User: What chemical problem does this site on the probable GTP-binding protein EngB pose for a minibinder?

Target: MTTQKIVPTKSTDGSKLFRHQAKFVAGAMNINQILNFSLPEIAFVGKSNVGKSSLINTICNNKNLAKVSNTPGRTRQINFFNLADKLIIVDLPGYGFANVPISVKEQWGVLISYYLRNSYNLRLVNLLIDSRRGIKENDKKVADLLLANKREFQIIFTKSDKVTDHKNLHDEAQNFLATLNYSCNVMYVSNRSKEGARELKASLAKCIKPQK

Starting binder: MDVFDRMSPDFRAAAMEVYLRDLREVKENGGSEEDVQRVKDKHPSELEKIAKQLPLLLSIFGQ

In silico complex, binder last:
């Protein structure tokens, strides 16, 4: 017997897509700067310090993407990255900053709401939650906002290597989703341990396919 | 309109720019007067819908 051949799956294979290095395209601080792409889009949102930039760098195979997202003047904007001319990665500004003037909160709100309403090719939003914190009220309100704008989302527990038992997080997420009459993927990821990276990439790669 | 007055100067300018760009695009693509009117009607409606979400949006930070 020579080698055993495994028939490749017919679904999108995320491993090939995420070998490419994603490249920064543009930032949008105001609604007039939001770009319209013909490519599918997937977005990331989460509380500040949830590990969003680190996760995006890992997924996009580009250590410089965190530097772009954390550049002064870019922490409160939407950042657009192109992965292999097949997928747009959208880095939404984080929430939950302390001591933020109301005008900044209003600017954030208008920018995010406009994006969620008007981005025709947005396929999936990744709601990032720190595993040690769990789901908090501001995360629940973001989920309400996503559903109010008819956006599909999934829950990503970040820094999952910092907790020993996912059962409490899983139960918390399922109880929360039940209050919304909604179901979605719940994943546990860690840049340190590489937990969940392959599963996450596979879920994002499915968004390349036409929705019809 | 009330929604437009509540926006910061920067967002009002950005919203006006989007509106004028949408109008220009419709006219350049051979749009009818009805198509132009749809852009004129859509723009205030979008701002009003965003404004209705502002209490939720502001509360995300107030957690």
């Amino acid at each position: 017997m020579t080698t055993q051949k495994i028939v490749p799956t017919k679904s999108t294979d995320g491993s090939k897509l995420f070998r490419h290095q994603a490249k920064f395209v543009a930032g949008a601080m105001n609604i007039n700067q939001i770009l319209n792409f013909s490519l599918p889009e997937i977005a990331f949102v989460g509380k500040s310090n949830v590990g969003k930039s680190s996760l995006i760098n890992t997924i996009c195979n580009n250590k410089n993407l965190a530097k772009v997202s954390n550049t002064p003047g870019r922490t409160r904007q939407i950042n657009f990255f192109n992965l292999a001319d097949k997928l747009i990665i959208v880095d939404l500004p984080g929430y939950g900053f302390a001591n933020v003037p109301i005008s900044v909160k209003e600017q954030w709100g208008v920018l995010i709401s406009y994006y969620l309403r008007n981005s025709y090719n947005l396929r999936l939003v990744n709601l990032l939650i720190d595993s040690r914190r769990g789901i908090k009220e501001n995360d629940k309100k973001v989920a309400d906002l996503l559903l109010a704008n008819k956006r599909e989302f999934q829950i990503i527990f970040t820094k999952s290597d910092k907790v020993t038992d996912h059962k409490n997080l899983h139960d918390e997420a399922q109880n929360f989703l039940a209050t919304l009459n909604y179901s979605c993927n719940v994943m546990y990821v860690s840049n340190r341990s590489k937990e969940g990276a392959r599963e996450l990439k596979a879920s994002l790669a499915k968004c390349i396919k036409p929705q019809k | 309109m009330d929604v437009f007055d509540r926006m910061s100067p920067d967002f009002r300018a950005a919203a006006m720019e989007v509106y004028l760009r949408d109008l220009r695009e419709v006219k350049e693509n051979g749009g009818s007067e009805e198509d132009v009117q749809r852009v004129k009607d859509k723009h205030p409606s979008e701002l009003e819908k965003i404004a209705k979400q502002l209490p939720l949006l502001l509360s995300i930070f107030g957690q």

Advisor: The binder must cover a largely helical, partly greasy surface while accommodating the polar and charged groups around it. The target's Y95, W108, V110 and L145 offer hydrophobic packing, bordered by K141, R117 and several asparagines. The starting binder meets them mainly through helices 1 and 3. All structures and outcomes here are computed, not measured.

User: For round one, how does the binder edit E46D rate?

Advisor: Most likely beneficial, so it becomes the incumbent. In helix 3, the shorter acid keeps the salt bridge to target R117, packs against Y114 and R117, and hydrogen-bonds to N118. Binder K42 also gains a hydrogen bond to target N118, and binder I60's backbone gains one to target N138. Aspartate seems to fit this polar edge more snugly.

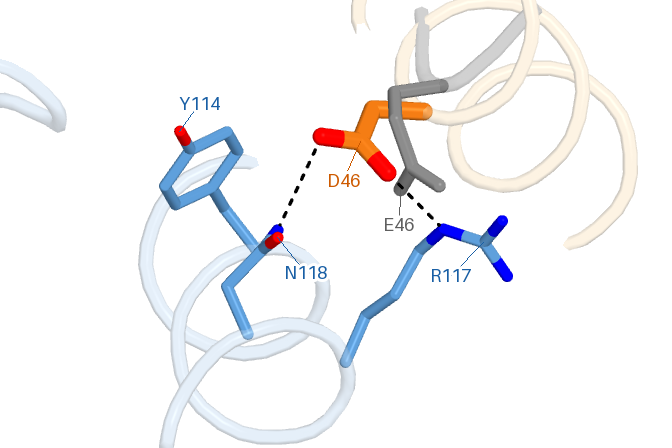
E46D beside target Y114, R117 and N118, with the old side chain gray, the new one orange and the target blue. Throughout, dashed lines are the polar contacts of just the one model drawn; the description keeps to bonds found in a majority of the models.

User: Does V18I undermine what the incumbent does well?

Advisor: Yes, it is predicted to, and is dropped. This helix 1 position still packs against target I31 and N32 and now reaches Y114. The added contact doesn't explain the setback.

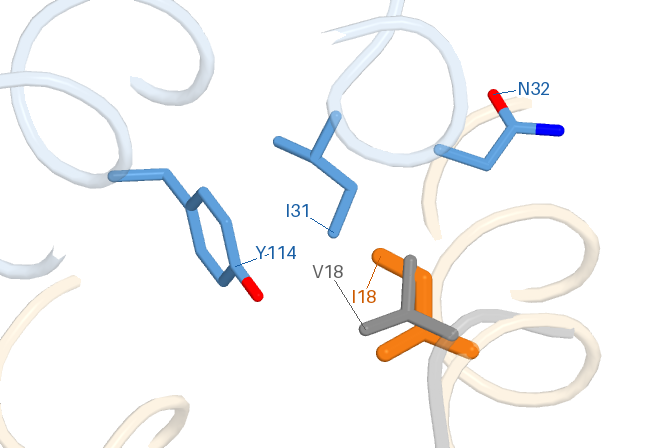
V18I with target I31, N32 and Y114.

User: Is M7K/K49F/I60Y/F61Q harmful or helpful?

Advisor: Very harmful in the prediction, with no reliable placement on the target. Binder I60 and F61, ending helix 3, had packed against target Y95 and W108. A bulkier ring and a polar amide may suit that patch poorly, but the other edits could also matter.

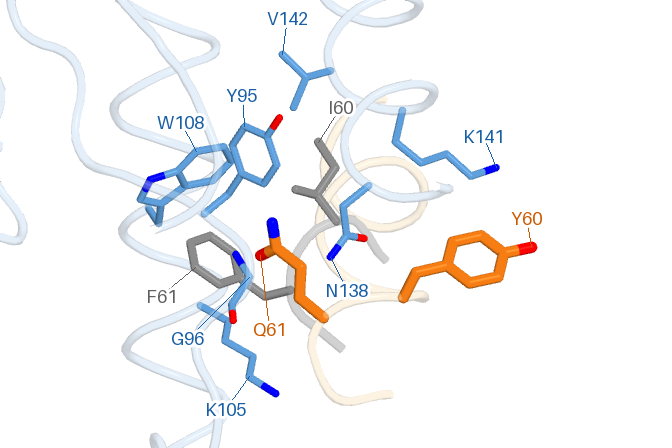
I60Y and F61Q near target Y95, W108 and V142.

User: Is F11T/R21K/K42R/I60Q favourable for binding?

Advisor: It is predicted to be strongly unfavourable, leaving the binding mode uncertain. Binder F11 had packed on target I31 and V110, and binder I60 on the aromatic patch. Both turn polar, plausibly costing hydrophobic packing, though neither edit is isolated.

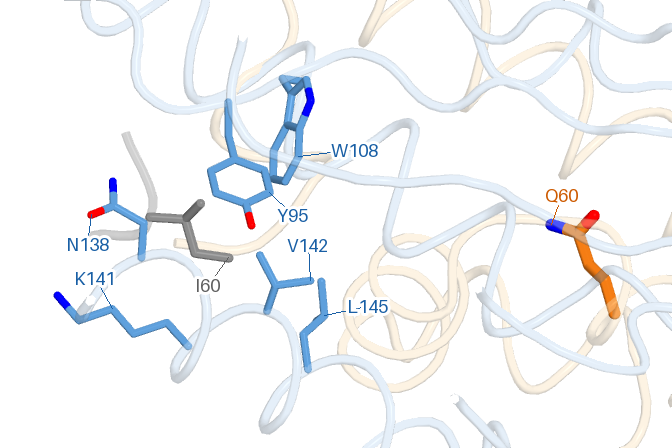
I60Q overlaid on the incumbent's pose, near target Y95, W108 and V142.

User: How would you rate R6E/F11L/K42A/Q53T?

Advisor: Most likely very harmful, as no dependable complex emerges. Alanine cannot make binder K42's hydrogen bond to target N118, and threonine may be too short for binder Q53's bonds to target S113 and N149. The blame cannot be apportioned.

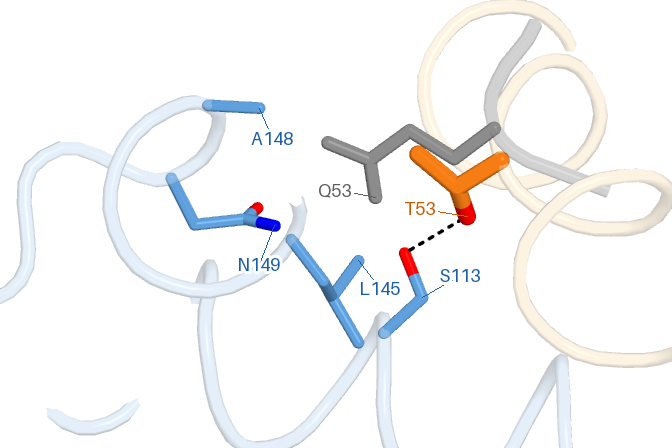
Q53T with target S113, L145 and N149.

User: Does K42P undercut the incumbent?

Advisor: Yes, severely: the prediction no longer settles on a pose. Proline removes the amine that bonded to target N118 and, lacking a backbone NH, may also distort the binder's helix 2.

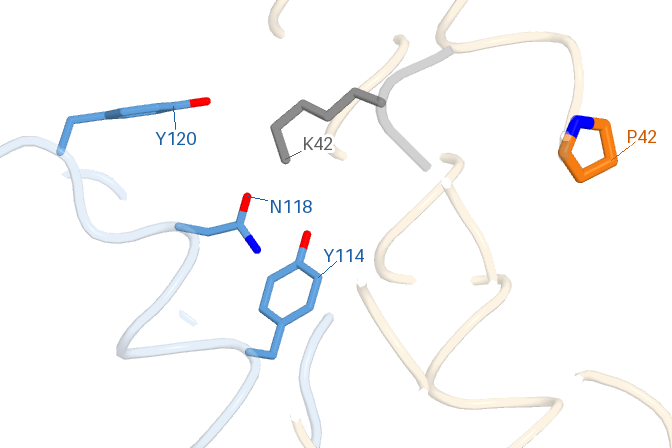
K42P overlaid on the incumbent's pose, near target Y114, N118 and Y120.

User: Does Q53S help or harm the complex?

Advisor: It is expected to harm it. From helix 3, glutamine hydrogen-bonded to target S113 and N149 and packed on L145, whereas serine only grazes S113. Polarity without reach seems insufficient.

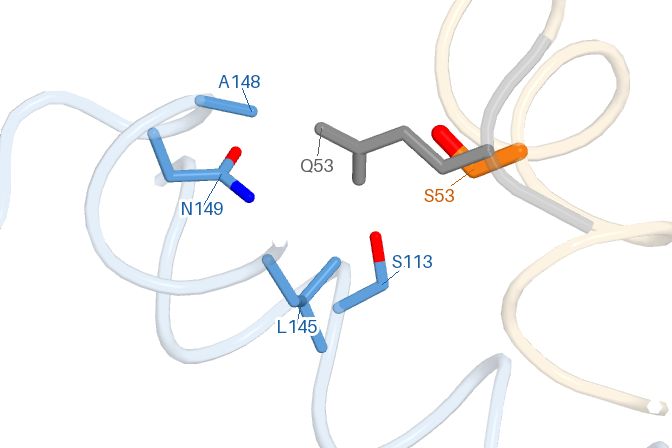
Q53S with target S113, L145 and N149.

User: Is V18R favourable or unfavourable?

Advisor: Strongly unfavourable, as modelled, with no trustworthy pose. A long, charged side chain replaces the compact valine against target I31 and N32. Since isoleucine also fared worse, extra bulk may be unwelcome here.

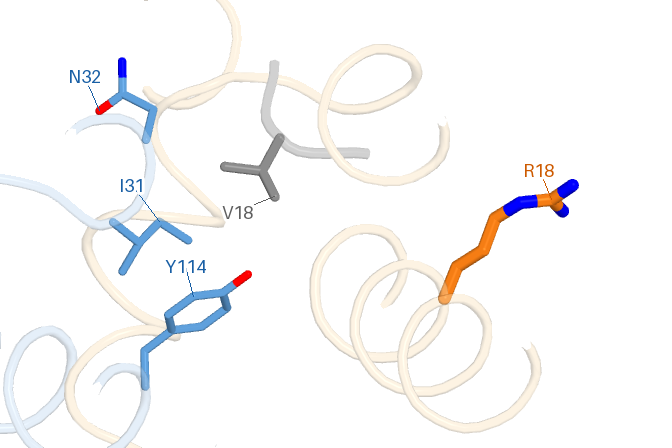
V18R overlaid on the incumbent's pose, near target I31, N32 and Y114.

User: What is the verdict on F11Y/S45Q/L58H/I60N?

Advisor: Very harmful, most likely. Binder N60 only brushes target N138, giving up isoleucine's packing on Y95, W108, K141 and V142. Binder H58 scarcely reaches target I102 and K105, and binder Y11 loses target I31. Lost hydrophobic packing probably outweighs the new contacts elsewhere.

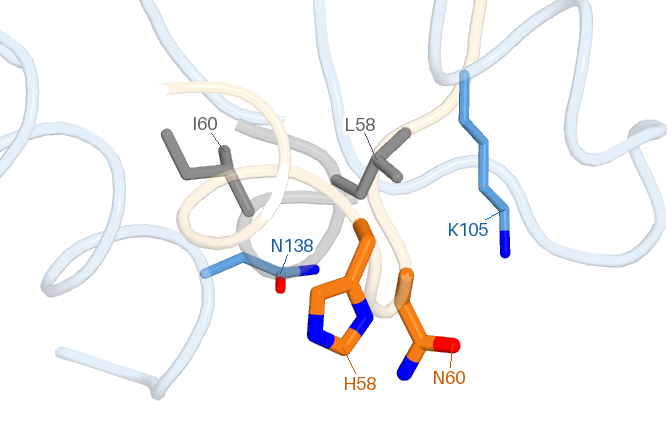
I60N and L58H near target K105 and N138, with the old binder laid onto the new pose.

User: Does V18A/R21K/K49F/L57E weaken the incumbent?

Advisor: Yes, the predicted damage is large, and the binder's placement becomes unclear. Binder L57 lay against target G109 and L145, where a carboxylate would probably be costly to bury. The other edits may contribute.

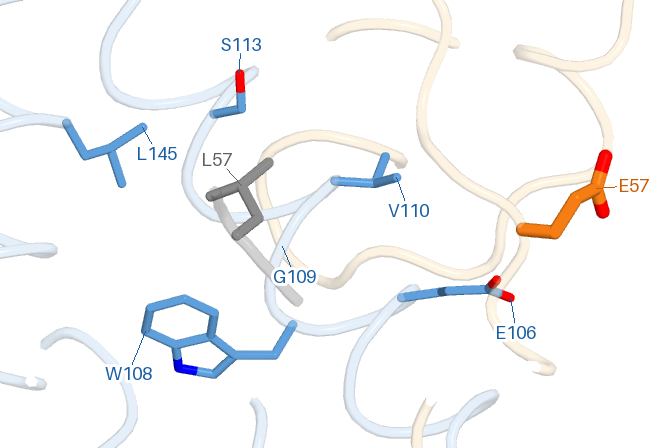
L57E overlaid on the incumbent's pose, near target G109, S113 and L145.

User: Is F11E/V39A/K49Q/S59A helpful or harmful?

Advisor: Helpful, by prediction, and all four edits carry forward. Binder Q49 still packs on target R117, without lysine's like charge, which may relieve repulsion. Binder E11 gives up phenylalanine's packing, A39 stays off the interface, and A59 loses a backbone hydrogen bond to target K141. The pose also shifts, bringing binder F4 to target Y114 and binder P9 and D10 to target N32. No single edit can take the credit.

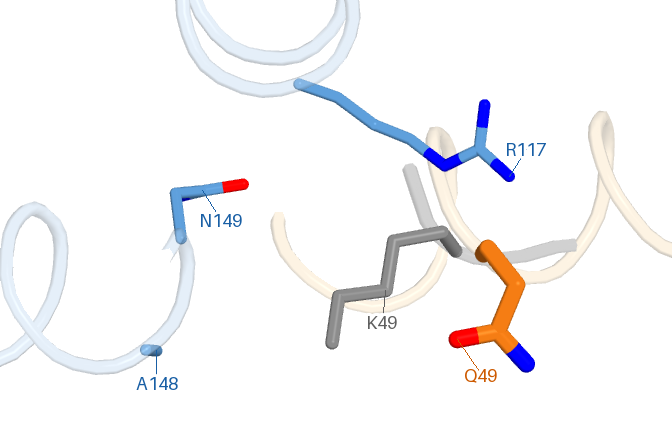
K49Q with target R117, A148 and N149.

User: Does M7H/S45D favour binding?

Advisor: No, it is computed to be strongly unfavourable, with no convincing pose. Neither the loop residue M7 nor helix 3's S45 steadily touched the target, so contacts don't explain this.

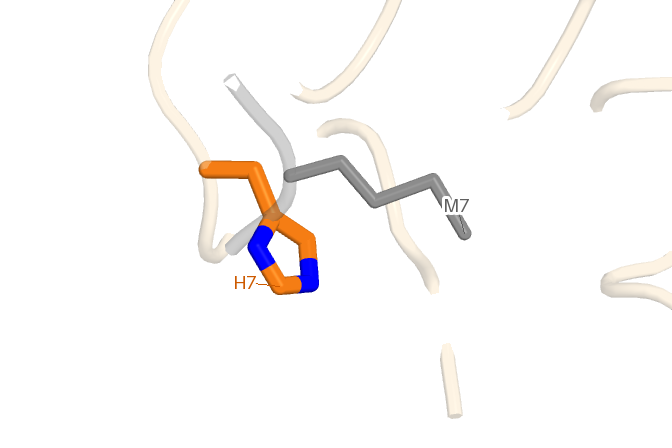
M7H, with no target residue close enough to draw.

User: How does L54V/L56M/L58Q/I60K rate?

Advisor: Most likely very harmful, with no well-defined complex. All four replace helix 3 packing residues, which between them covered target Y95, I102, V110 and L145. Putting lysine at binder position 60, near target K141, may add repulsion to lost packing.

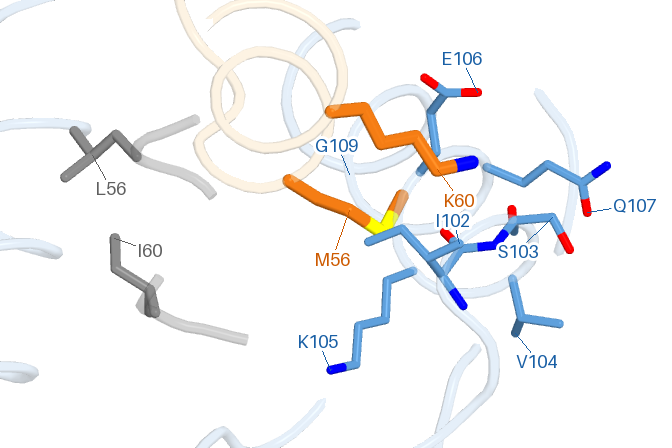
I60K and L56M overlaid on the incumbent's pose, with target I102, K105 and E106 drawn.

User: Does D46N/L58F undermine the incumbent?

Advisor: No, it is predicted to build on it, and both edits stay. Binder F58 packs on target K105 and E106, where leucine met I102 and K105, and its ring may cover their aliphatic stems well. Binder N46 loses the salt bridge and hardly meets target R117. That bridge looks dispensable here, though the edits' effects can't be separated.

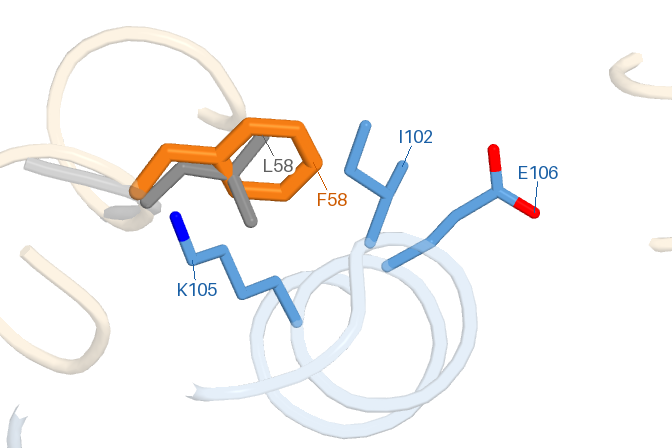
L58F with target I102, K105 and E106.

User: Is A13V/M16F/Q49K/F58K harmful or helpful?

Advisor: Very harmful in the prediction, which yields no credible pose. Lysines now sit where the binder faced target R117 and K105, inviting repulsion. Helix 1 also gains bulk where it met target I31 and V110. Either could contribute.

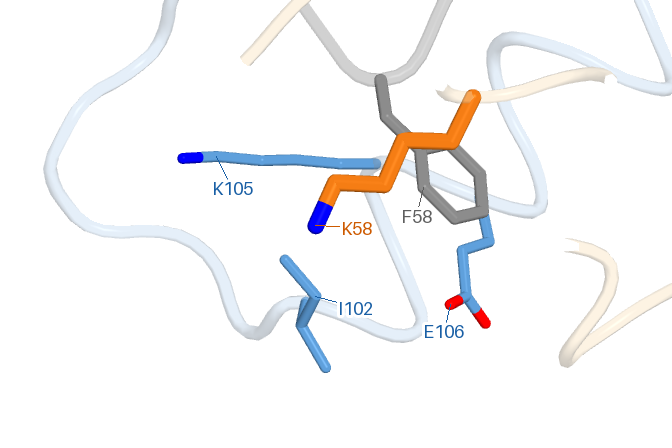
F58K with target I102, K105 and E106.

User: Which design comes out best, and what does this target want?

Advisor: The D46N/L58F incumbent, which differs from the start by F11E/V39A/E46N/K49Q/L58F/S59A. It is predicted to bind far better than the start, with a confidently modelled interface.

Final binder: MDVFDRMSPDERAAAMEVYLRDLREVKENGGSEEDVQRAKDKHPSNLEQIAKQLPLLFAIFGQ

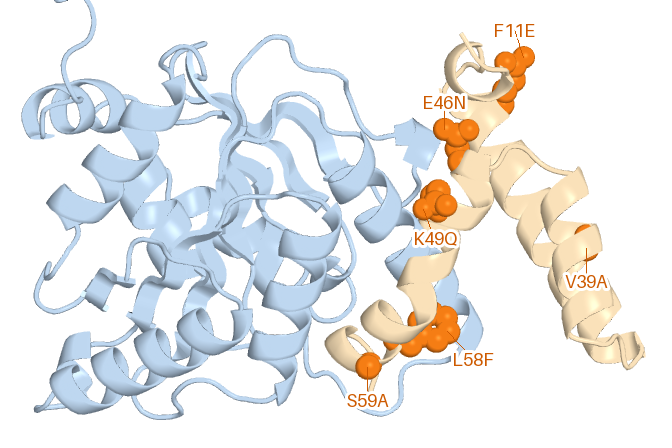
The final complex, with the target pale blue, the binder pale orange and side chains that differ from the start as orange spheres.

The predictions favour a hydrophobic face on the binder's helix 3: L54, L56 and L57 across target G109, V110 and L145, F58 against target K105 and E106, and I60 and F61 around target Y95. Binder position 53 appears to need glutamine's reach to target S113 and N149, while neutral Q49 sits comfortably by target R117. On helix 1, binder D10 and R12 hydrogen-bond to target N32 and Y114, and binder R24 forms a salt bridge with target E106.

Single edits argue against serine at binder position 53, proline at 42 and, at least in the earlier pose, larger residues at 18. Combined edits suggest, less firmly, avoiding polar replacements at binder positions 57, 58, 60 and 61, and positive charges facing the target's own.